Researcher: The target is a hemolysin-type calcium-binding repeat-containing protein from Sphingobium, possibly one domain of it: MAVIKGTPGNGNTADDLTGTDASDQIAGGDGNDRIRGGLGDDFISGGAGDDGITGNQGDDLLFGGDGNDDLNGGADYDTAQYRGALSDYTIYLNDRGEVIIIDSVGGRDGRDTLKNIEALKFWENGAYKTYAIADILP

The starting design is a 73-residue minibinder: QSRRARRRQQRLDRLLGMTNRELFDELVDDAMADIVPDPSQPPTREQVEEAAEWAFDDMQDVLAERERARRAS

Folding the sequences together gives this model.
Amino acid sequence: MAVIKGTPGNGNTADDLTGTDASDQIAGGDGNDRIRGGLGDDFISGGAGDDGITGNQGDDLLFGGDGNDDLNGGADYDTAQYRGALSDYTIYLNDRGEVIIIDSVGGRDGRDTLKNIEALKFWENGAYKTYAIADILP
Amino acid sequence: QSRRARRRQQRLDRLLGMTNRELFDELVDDAMADIVPDPSQPPTREQVEEAAEWAFDDMQDVLAERERARRAS
Repeated sequence: MAVIKGTPGNGNTADDLTGTDASDQIAGGDGNDRIRGGLGDDFISGGAGDDGITGNQGDDLLFGGDGNDDLNGGADYDTAQYRGALSDYTIYLNDRGEVIIIDSVGGRDGRDTLKNIEALKFWENGAYKTYAIADILP
Repeated sequence: QSRRARRRQQRLDRLLGMTNRELFDELVDDAMADIVPDPSQPPTREQVEEAAEWAFDDMQDVLAERERARRAS
């Protein structure tokens, strides 16, 4: 297990981070980052900026953070995590089969594009609640 | 034996039977309870990341204890 962090927040420096074959925690920091989890069940935060996150293999938990992020869970069962309640978000499927999720609260989670994600995690009533995307979308 | 040490041991005994995903989720929930002062408000980005860091650190201790318990059995 590893903790991997990108460049600290005094610049919009894009990082390219890759996890190990074990369960890792990865944080991109500020800037528009590219992050790969690798094998194992990973927690990945993009941080601030417009980030690209790929969980790869394992059951991954992806937090895009601030900005407009591209999240690809990869193989197995992956979850995207959000800071507000389900009712705060507009969620729909585009023509390419990607889930678009838009935070109604400005300056928070922004507009993310999700691929190969099976669940969404929201903060409701003081705890995280997990929803299968199949239950949210037709 | 301090009260903190006793609570830690009780928590570790409960957590030894969980999958790694269940364990991480449980440890994140515990960290969020300490980090978020008003649970009716959404966490900040920094609070989400801090809770994961706390959970990851605690997970190292639980996994070490699982390894010791597995060898002892």

Where do they meet?

Modeller: The binder's second and third helices and their connecting loop cover target strands and neighbouring loops. The target offers aromatic surfaces at Phe43, Phe63, Trp123 and Tyr128, while its Lys5, Asp66 and Lys121 form salt bridges with binder Glu53, Arg45 and Asp25, respectively. All structures and outcomes here are computed, so experiments might show something different.

Researcher: What's the binding verdict on R21K with D25N?

Modeller: Indifferent: no real change is predicted. Both swaps sit in helix 2. Lys21 forms a salt bridge with target Asp59, which Arg21 only grazed, but neutral Asn25 gives up the bridge to target Lys121. The backbone of binder Pro39 also loses its hydrogen bond to target Trp123. Gain and loss may cancel, and the start remains the running best.

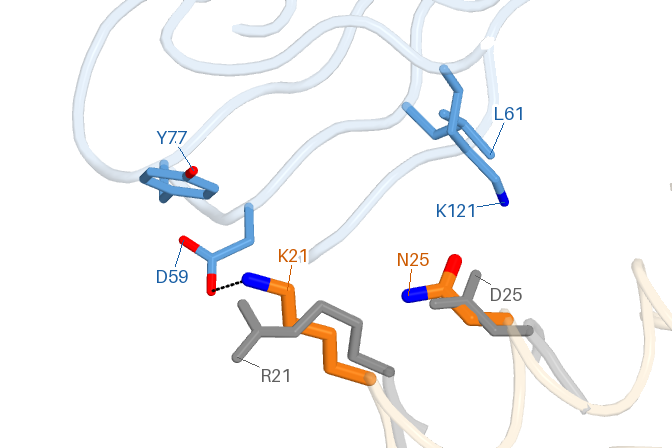
R21K and D25N near target Asp59, Leu61 and Lys121, with old side chains gray, new ones orange and target residues blue. The close-ups each come from a single predicted structure, whose polar contacts are dashed; the description keeps to bonds found in a majority of the models.

Researcher: Is binding diminished in the M59A mutant?

Modeller: No, it is predicted to be about the same, and the swap is not kept. Neither side chain at this helix 3 position holds a steady target contact, which may explain the tolerance, although binder Phe24 and Pro39 lose contacts with target Phe43 and Gly126, respectively.

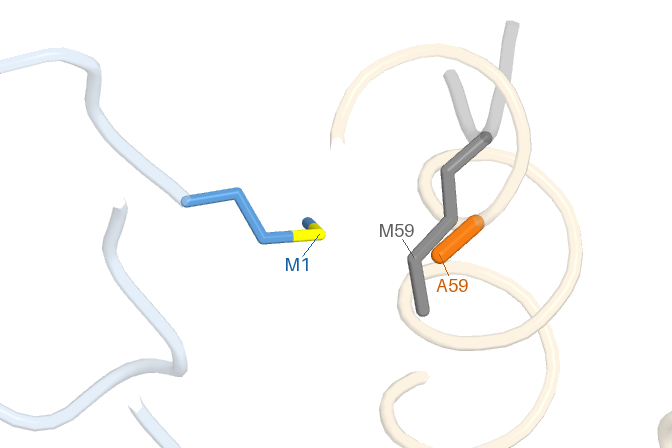
M59A with target Met1.

Researcher: Does the mutant with M32V and M59V bind more tightly than the running best?

Modeller: No, modelled binding is essentially unchanged. In helix 2, Val32 lies against target Trp123 and Tyr128 as methionine did, so a smaller hydrophobic group seems sufficient. Val59 reaches target Met1 and binder Asp29 gains a salt bridge to target Lys121, without evident benefit. Neither swap is kept.

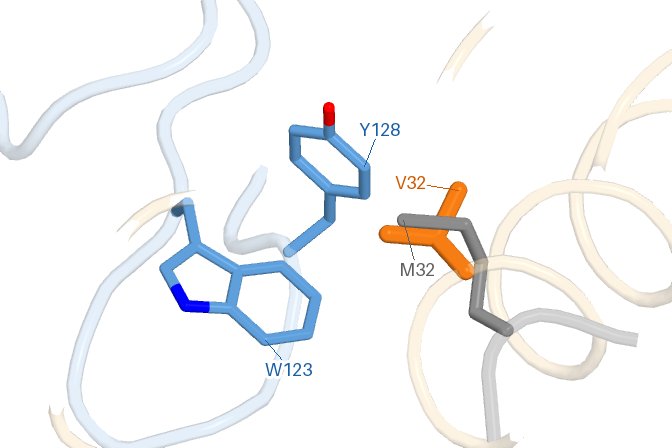
M32V with target Trp123 and Tyr128.

Researcher: Suppose R21M and Q41D were present. Would this be a poorer binder?

Modeller: No, it is predicted to be about as good, so the start stands. Met21 spreads across target Asp41, Asp59, Asp60 and Leu61, where arginine made little contact, but that largely acidic patch may offer a nonpolar chain little reward. In the loop, Asp41 of the binder keeps glutamine's backbone hydrogen bond to target Trp123, while binder Pro39 loses its own.

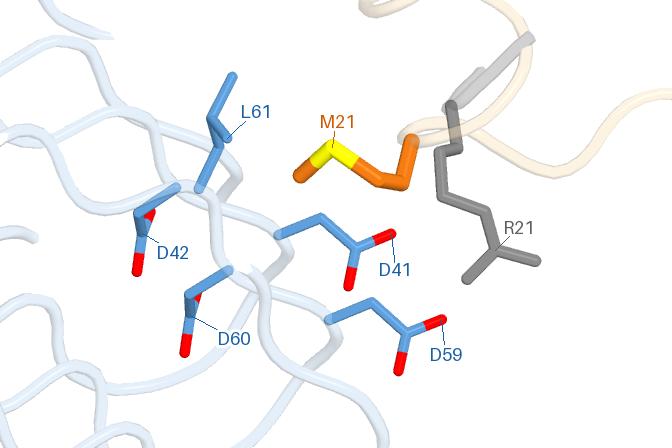
R21M with target Asp41, Asp59, Asp60 and Leu61.

Researcher: Is E49D with L63K likely to harm binding?

Modeller: No, the pair is expected to be neutral and is not kept. In helix 3, the shorter Asp49 retains the hydrogen bond to target Ser45 but loses glutamate's packing there. Lys63 rests against target Met1, which leucine only brushed. These look like small, possibly offsetting changes.

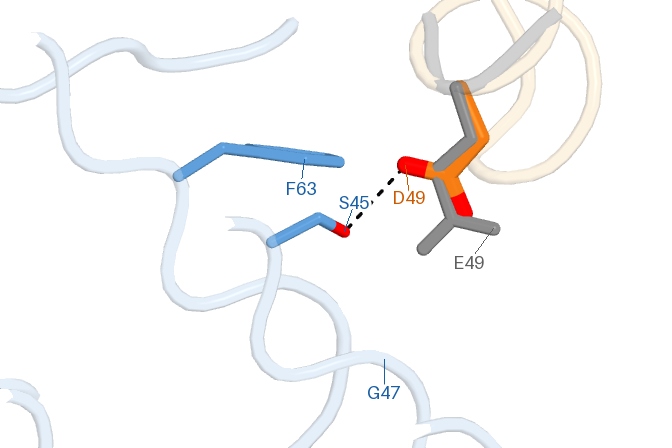
E49D with target Ser45, Gly47 and Phe63.

Researcher: What's the verdict on N20D with E49D?

Modeller: Favorable: stronger predicted binding, and this mutant becomes the running best. Asp20, in helix 2, lightly touches target Ser23, whereas asparagine had no steady partner. Asp49 again hydrogen-bonds to target Ser45. These contacts don't explain the gain. The earlier neutral pair containing E49D points toward N20D, but neither swap appears alone.

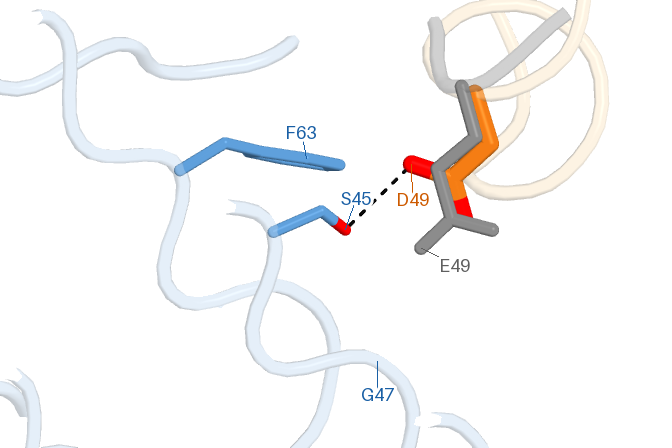
E49D beside target Ser45, Gly47 and Phe63.

Researcher: Is binding diminished in the R45D mutant?

Modeller: Yes, predicted binding is diminished, so Arg45 stays. From helix 3, it lies along target Gly47, Ala48, Phe63 and Gly65 and pairs with target Asp66. Aspartate is shorter and would bring a negative charge toward that acid. This is a plausible cause, but the mutant cannot be placed reliably on the target, so its contacts are unknown.

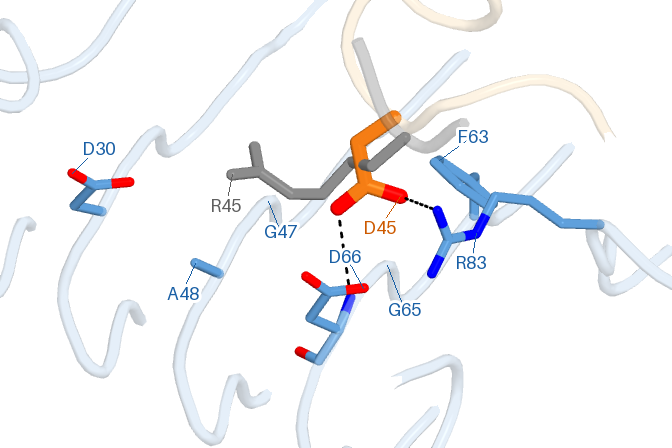
R45D with target Gly47, Ala48, Phe63 and Asp66.

Researcher: Does the mutant with R45W and A52L bind more tightly than the running best?

Modeller: No, computed binding is weaker, and both are dropped. Trp45 covers much of arginine's patch, but offers target Asp66 a hydrogen bond in place of a salt bridge. Further along helix 3, Ala52 sat against target Phe43, whereas Leu52 only skims target Ser45, Leu61 and Gln81. Lost charge pairing, a poor fit for leucine, or both could be responsible.

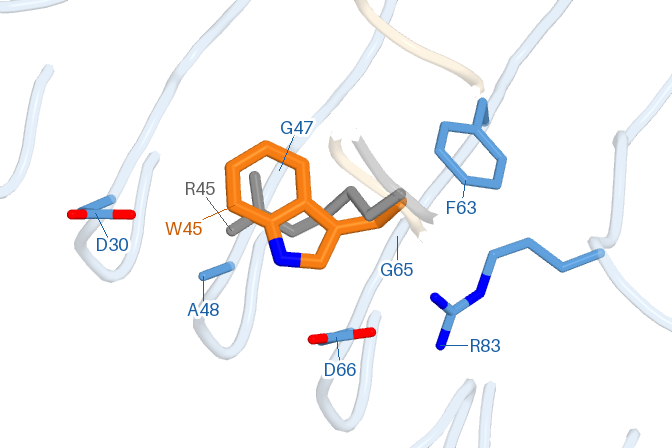
R45W with target Gly47, Ala48, Phe63 and Asp66.

Researcher: Suppose F24I were present. Would this be a poorer binder?

Modeller: No, it is predicted to be a far better one, and it becomes the running best. In helix 2, Phe24 lay against target Phe43 and Leu61, while Ile24 meets target Asp41. Binder Asp20 now also contacts that aspartate, and binder Arg21 gains a backbone hydrogen bond to it and contact with target Asp59. The smaller, branched side chain may let this end of the helix settle closer, outweighing lost binder contacts with target Trp123 and Val3.

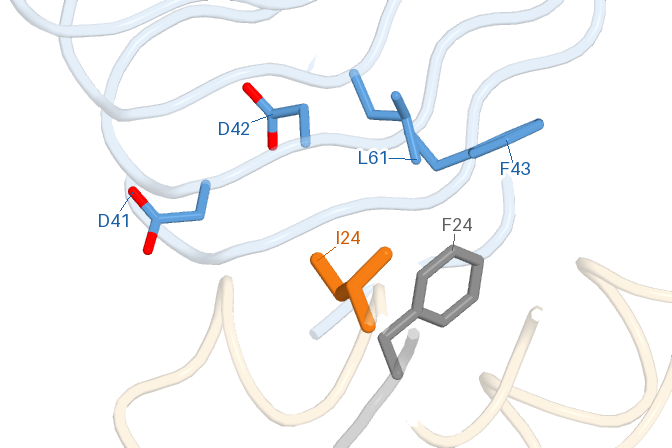
F24I with target Asp41, Phe43 and Leu61.

Researcher: Is F56N likely to harm binding?

Modeller: Yes, it is predicted to be very harmful, and it is rejected. Phe56, in helix 3, spans target Met1, Asp24, Gln25 and Phe43. Asn56 reaches only target Val3 and Gln25. A small polar amide probably cannot replace the ring's broad surface or its aromatic contact.

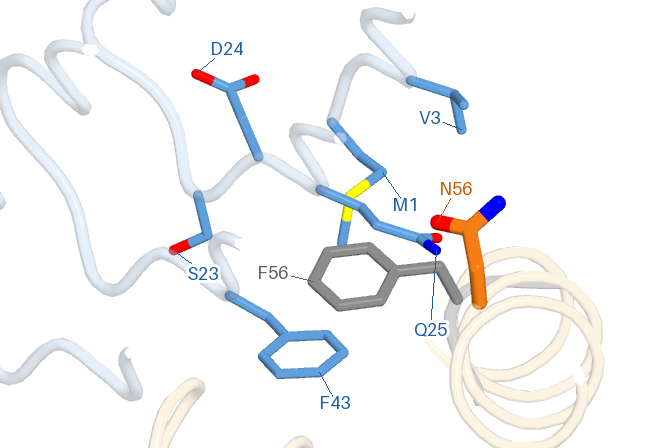
F56N with target Met1, Val3, Asp24, Gln25 and Phe43.

Researcher: What's the verdict on Q41L with F56Y?

Modeller: Unfavorable: weaker predicted binding, so neither is kept. Binder residue 41 only grazes target Trp123 either way. Tyr56 keeps most of phenylalanine's neighbours and hydrogen-bonds to the backbone of target Asp24, but loses target Phe43. Accommodating the hydroxyl may shift the ring, though Q41L could also contribute.

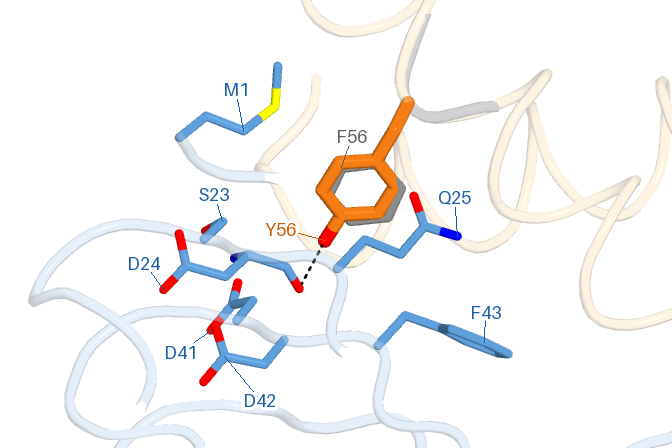
F56Y with target Met1, Asp24, Gln25 and Phe43.

Researcher: Is binding diminished with V28I and E53D?

Modeller: No, it is predicted to be enhanced, and both join the running best. In helix 2, Val28 hardly reached target Tyr128, while the larger Ile28 sits against target Phe43. In helix 3, Asp53 keeps the salt bridge to target Lys5 and adds a hydrogen bond to target Gln25, which binder Ala52 stops touching. Either the added packing or the polar bond could help.

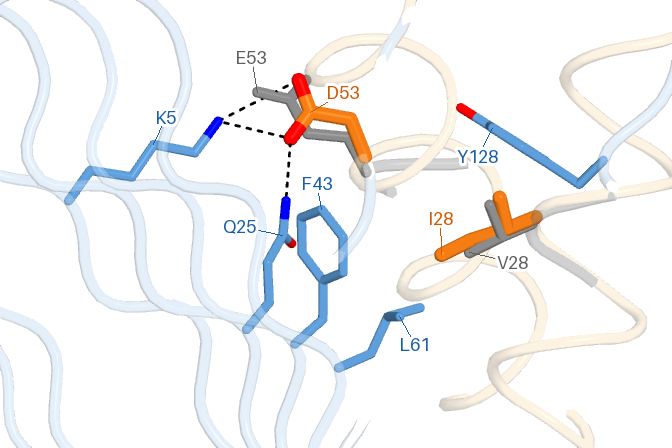
V28I and E53D with target Lys5, Gln25, Phe43 and Tyr128.

Researcher: Does the mutant with M32A and D53E bind more tightly than the running best?

Modeller: No, predicted binding is essentially unchanged, and neither is kept. Even Ala32 contacts target Trp123 and Tyr128. Glu53 holds the bridge to target Lys5 but loses the bond to target Gln25. That suggests this bond is dispensable, although M32A could mask a cost.

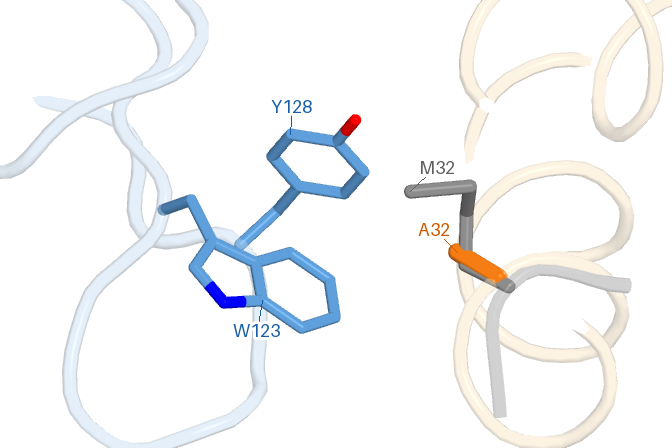
M32A with target Trp123 and Tyr128.

Researcher: Suppose I24R and P39H were present. Would this be a poorer binder?

Modeller: Yes, a poorer one by prediction, so both are dropped. Arg24 exchanges isoleucine's packing against target Asp41 for hydrogen bonds to the backbone of target Asp42 and Asp59. Binder Arg21 gains a salt bridge to target Asp59 but loses hydrogen bonds to target Asp60 and Thr79, and binder Asp25 loses its bridge to target Lys121. In the loop, His39 leans on target Gly126, which proline only brushed. Helix 2 may be unseated, or the loop may miss proline's rigidity.

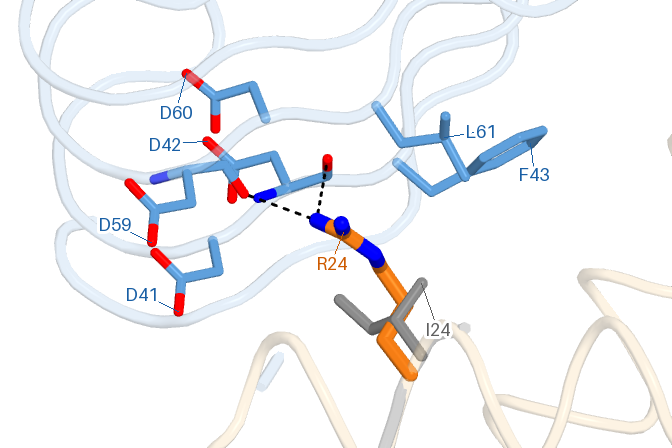
I24R with target Asp41, Asp42, Asp59 and Asp60.

Researcher: Is R45D with A51M likely to harm binding?

Modeller: Yes, harm is expected, and the running best stands. Asp45 finds a salt bridge with target Arg83 and a hydrogen bond to the backbone of target Asp66, but loses arginine's bridge and sits near the negative charges of target Asp66 and Asp109. In helix 3, Met51 reaches target Tyr128, where alanine had no steady contact. Repulsion may outweigh these gains, and binder Pro43 and Val48 also lose contact with target Arg83.

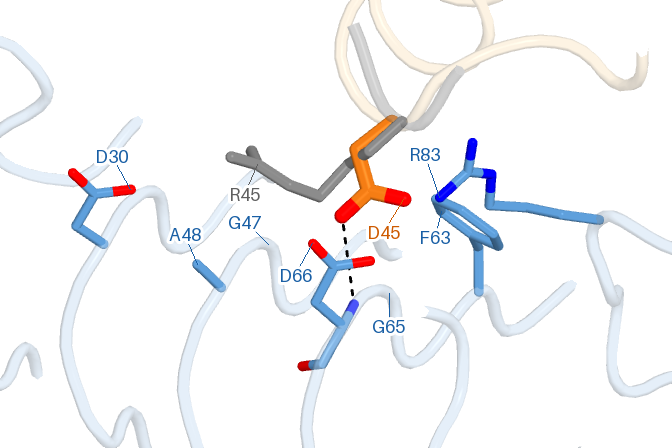
R45D with target Phe63, Gly65, Asp66 and Arg83.

Researcher: What's the verdict on I24K with L63I?

Modeller: Strongly unfavorable: far weaker predicted binding, and neither is kept. Lys24 still touches target Asp41 and hydrogen-bonds to the backbone there and at target Asp42, but binder Asp20 loses its hold on target Ser23 and Asp41. Ile63 contacts target Met1 as leucine did. As with arginine, a long charged chain at 24 may disturb its neighbours, though neither case isolates that swap.

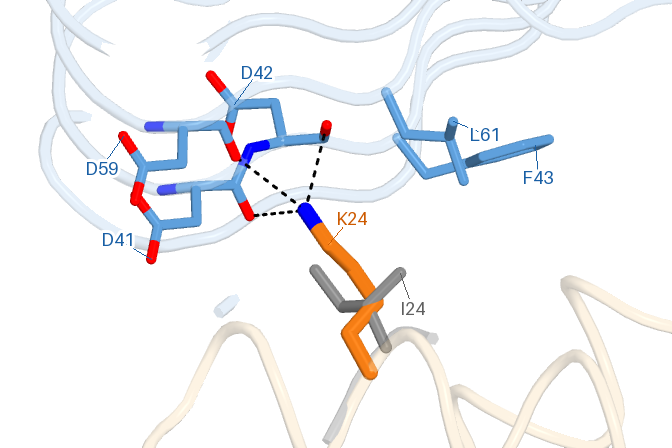
I24K with target Asp41, Asp42 and Asp59.

Researcher: Is binding diminished with T44F and F56L?

Modeller: Yes, predicted binding is greatly diminished, and both are rejected. Thr44, in the loop, only skimmed target Arg83, while Phe56 covered the patch from target Met1 to target Phe43. This mutant has no trustworthy bound arrangement. Losing the ring at 56 is a reasonable suspect, but added bulk at 44 may matter too.

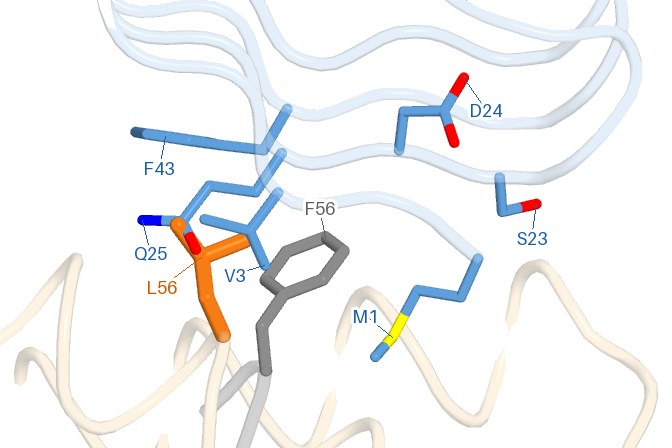
F56L, with the mutant laid onto the earlier design's pose, near target Met1, Asp24, Gln25 and Phe43.

Researcher: Which design is best overall?

Modeller: The one carrying N20D, F24I, V28I, E49D and E53D, which has a confidently modelled interface and is predicted to bind far better than the start: QSRRARRRQQRLDRLLGMTDRELIDELIDDAMADIVPDPSQPPTREQVDEAADWAFDDMQDVLAERERARRAS

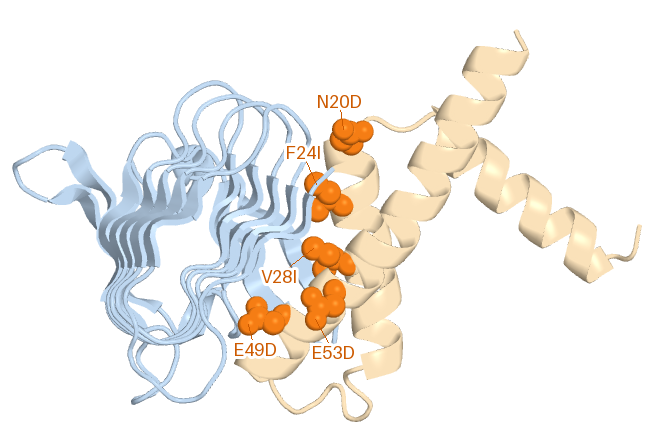
The whole final complex, with the target pale blue, the binder pale orange and side chains that differ from the start as orange spheres.

Researcher: What does this target want from a binder?

Modeller: The predictions favor well-fitted hydrophobic groups around target Phe43: binder Phe56, Ile28 and a small Ala52. At binder position 24 they favor isoleucine against target Asp41, the clearest single gain, with binder Asp20 and Arg21 engaging the same region.

Around that centre they favor complementary charges: binder Arg45 for target Asp66, an acid at binder 53 for target Lys5, and binder Asp25 and Asp29 for target Lys121. Either acid at binder 49 can hydrogen-bond to target Ser45. Nonpolar binder residues 32, 36, 43 and 48 cover target Trp123, Tyr128, Arg83 and Phe63, and binder positions 32 and 59 appear to tolerate smaller side chains.

The predictions argue against an acid at binder 45 or asparagine at 56. From paired swaps, they also caution against other replacements for Phe56, tryptophan at 45, leucine at 52 and long positive side chains at 24. Several mutants add hydrogen bonds yet lose predicted binding, so a new polar contact should be weighed against the packing and charge pairs it displaces.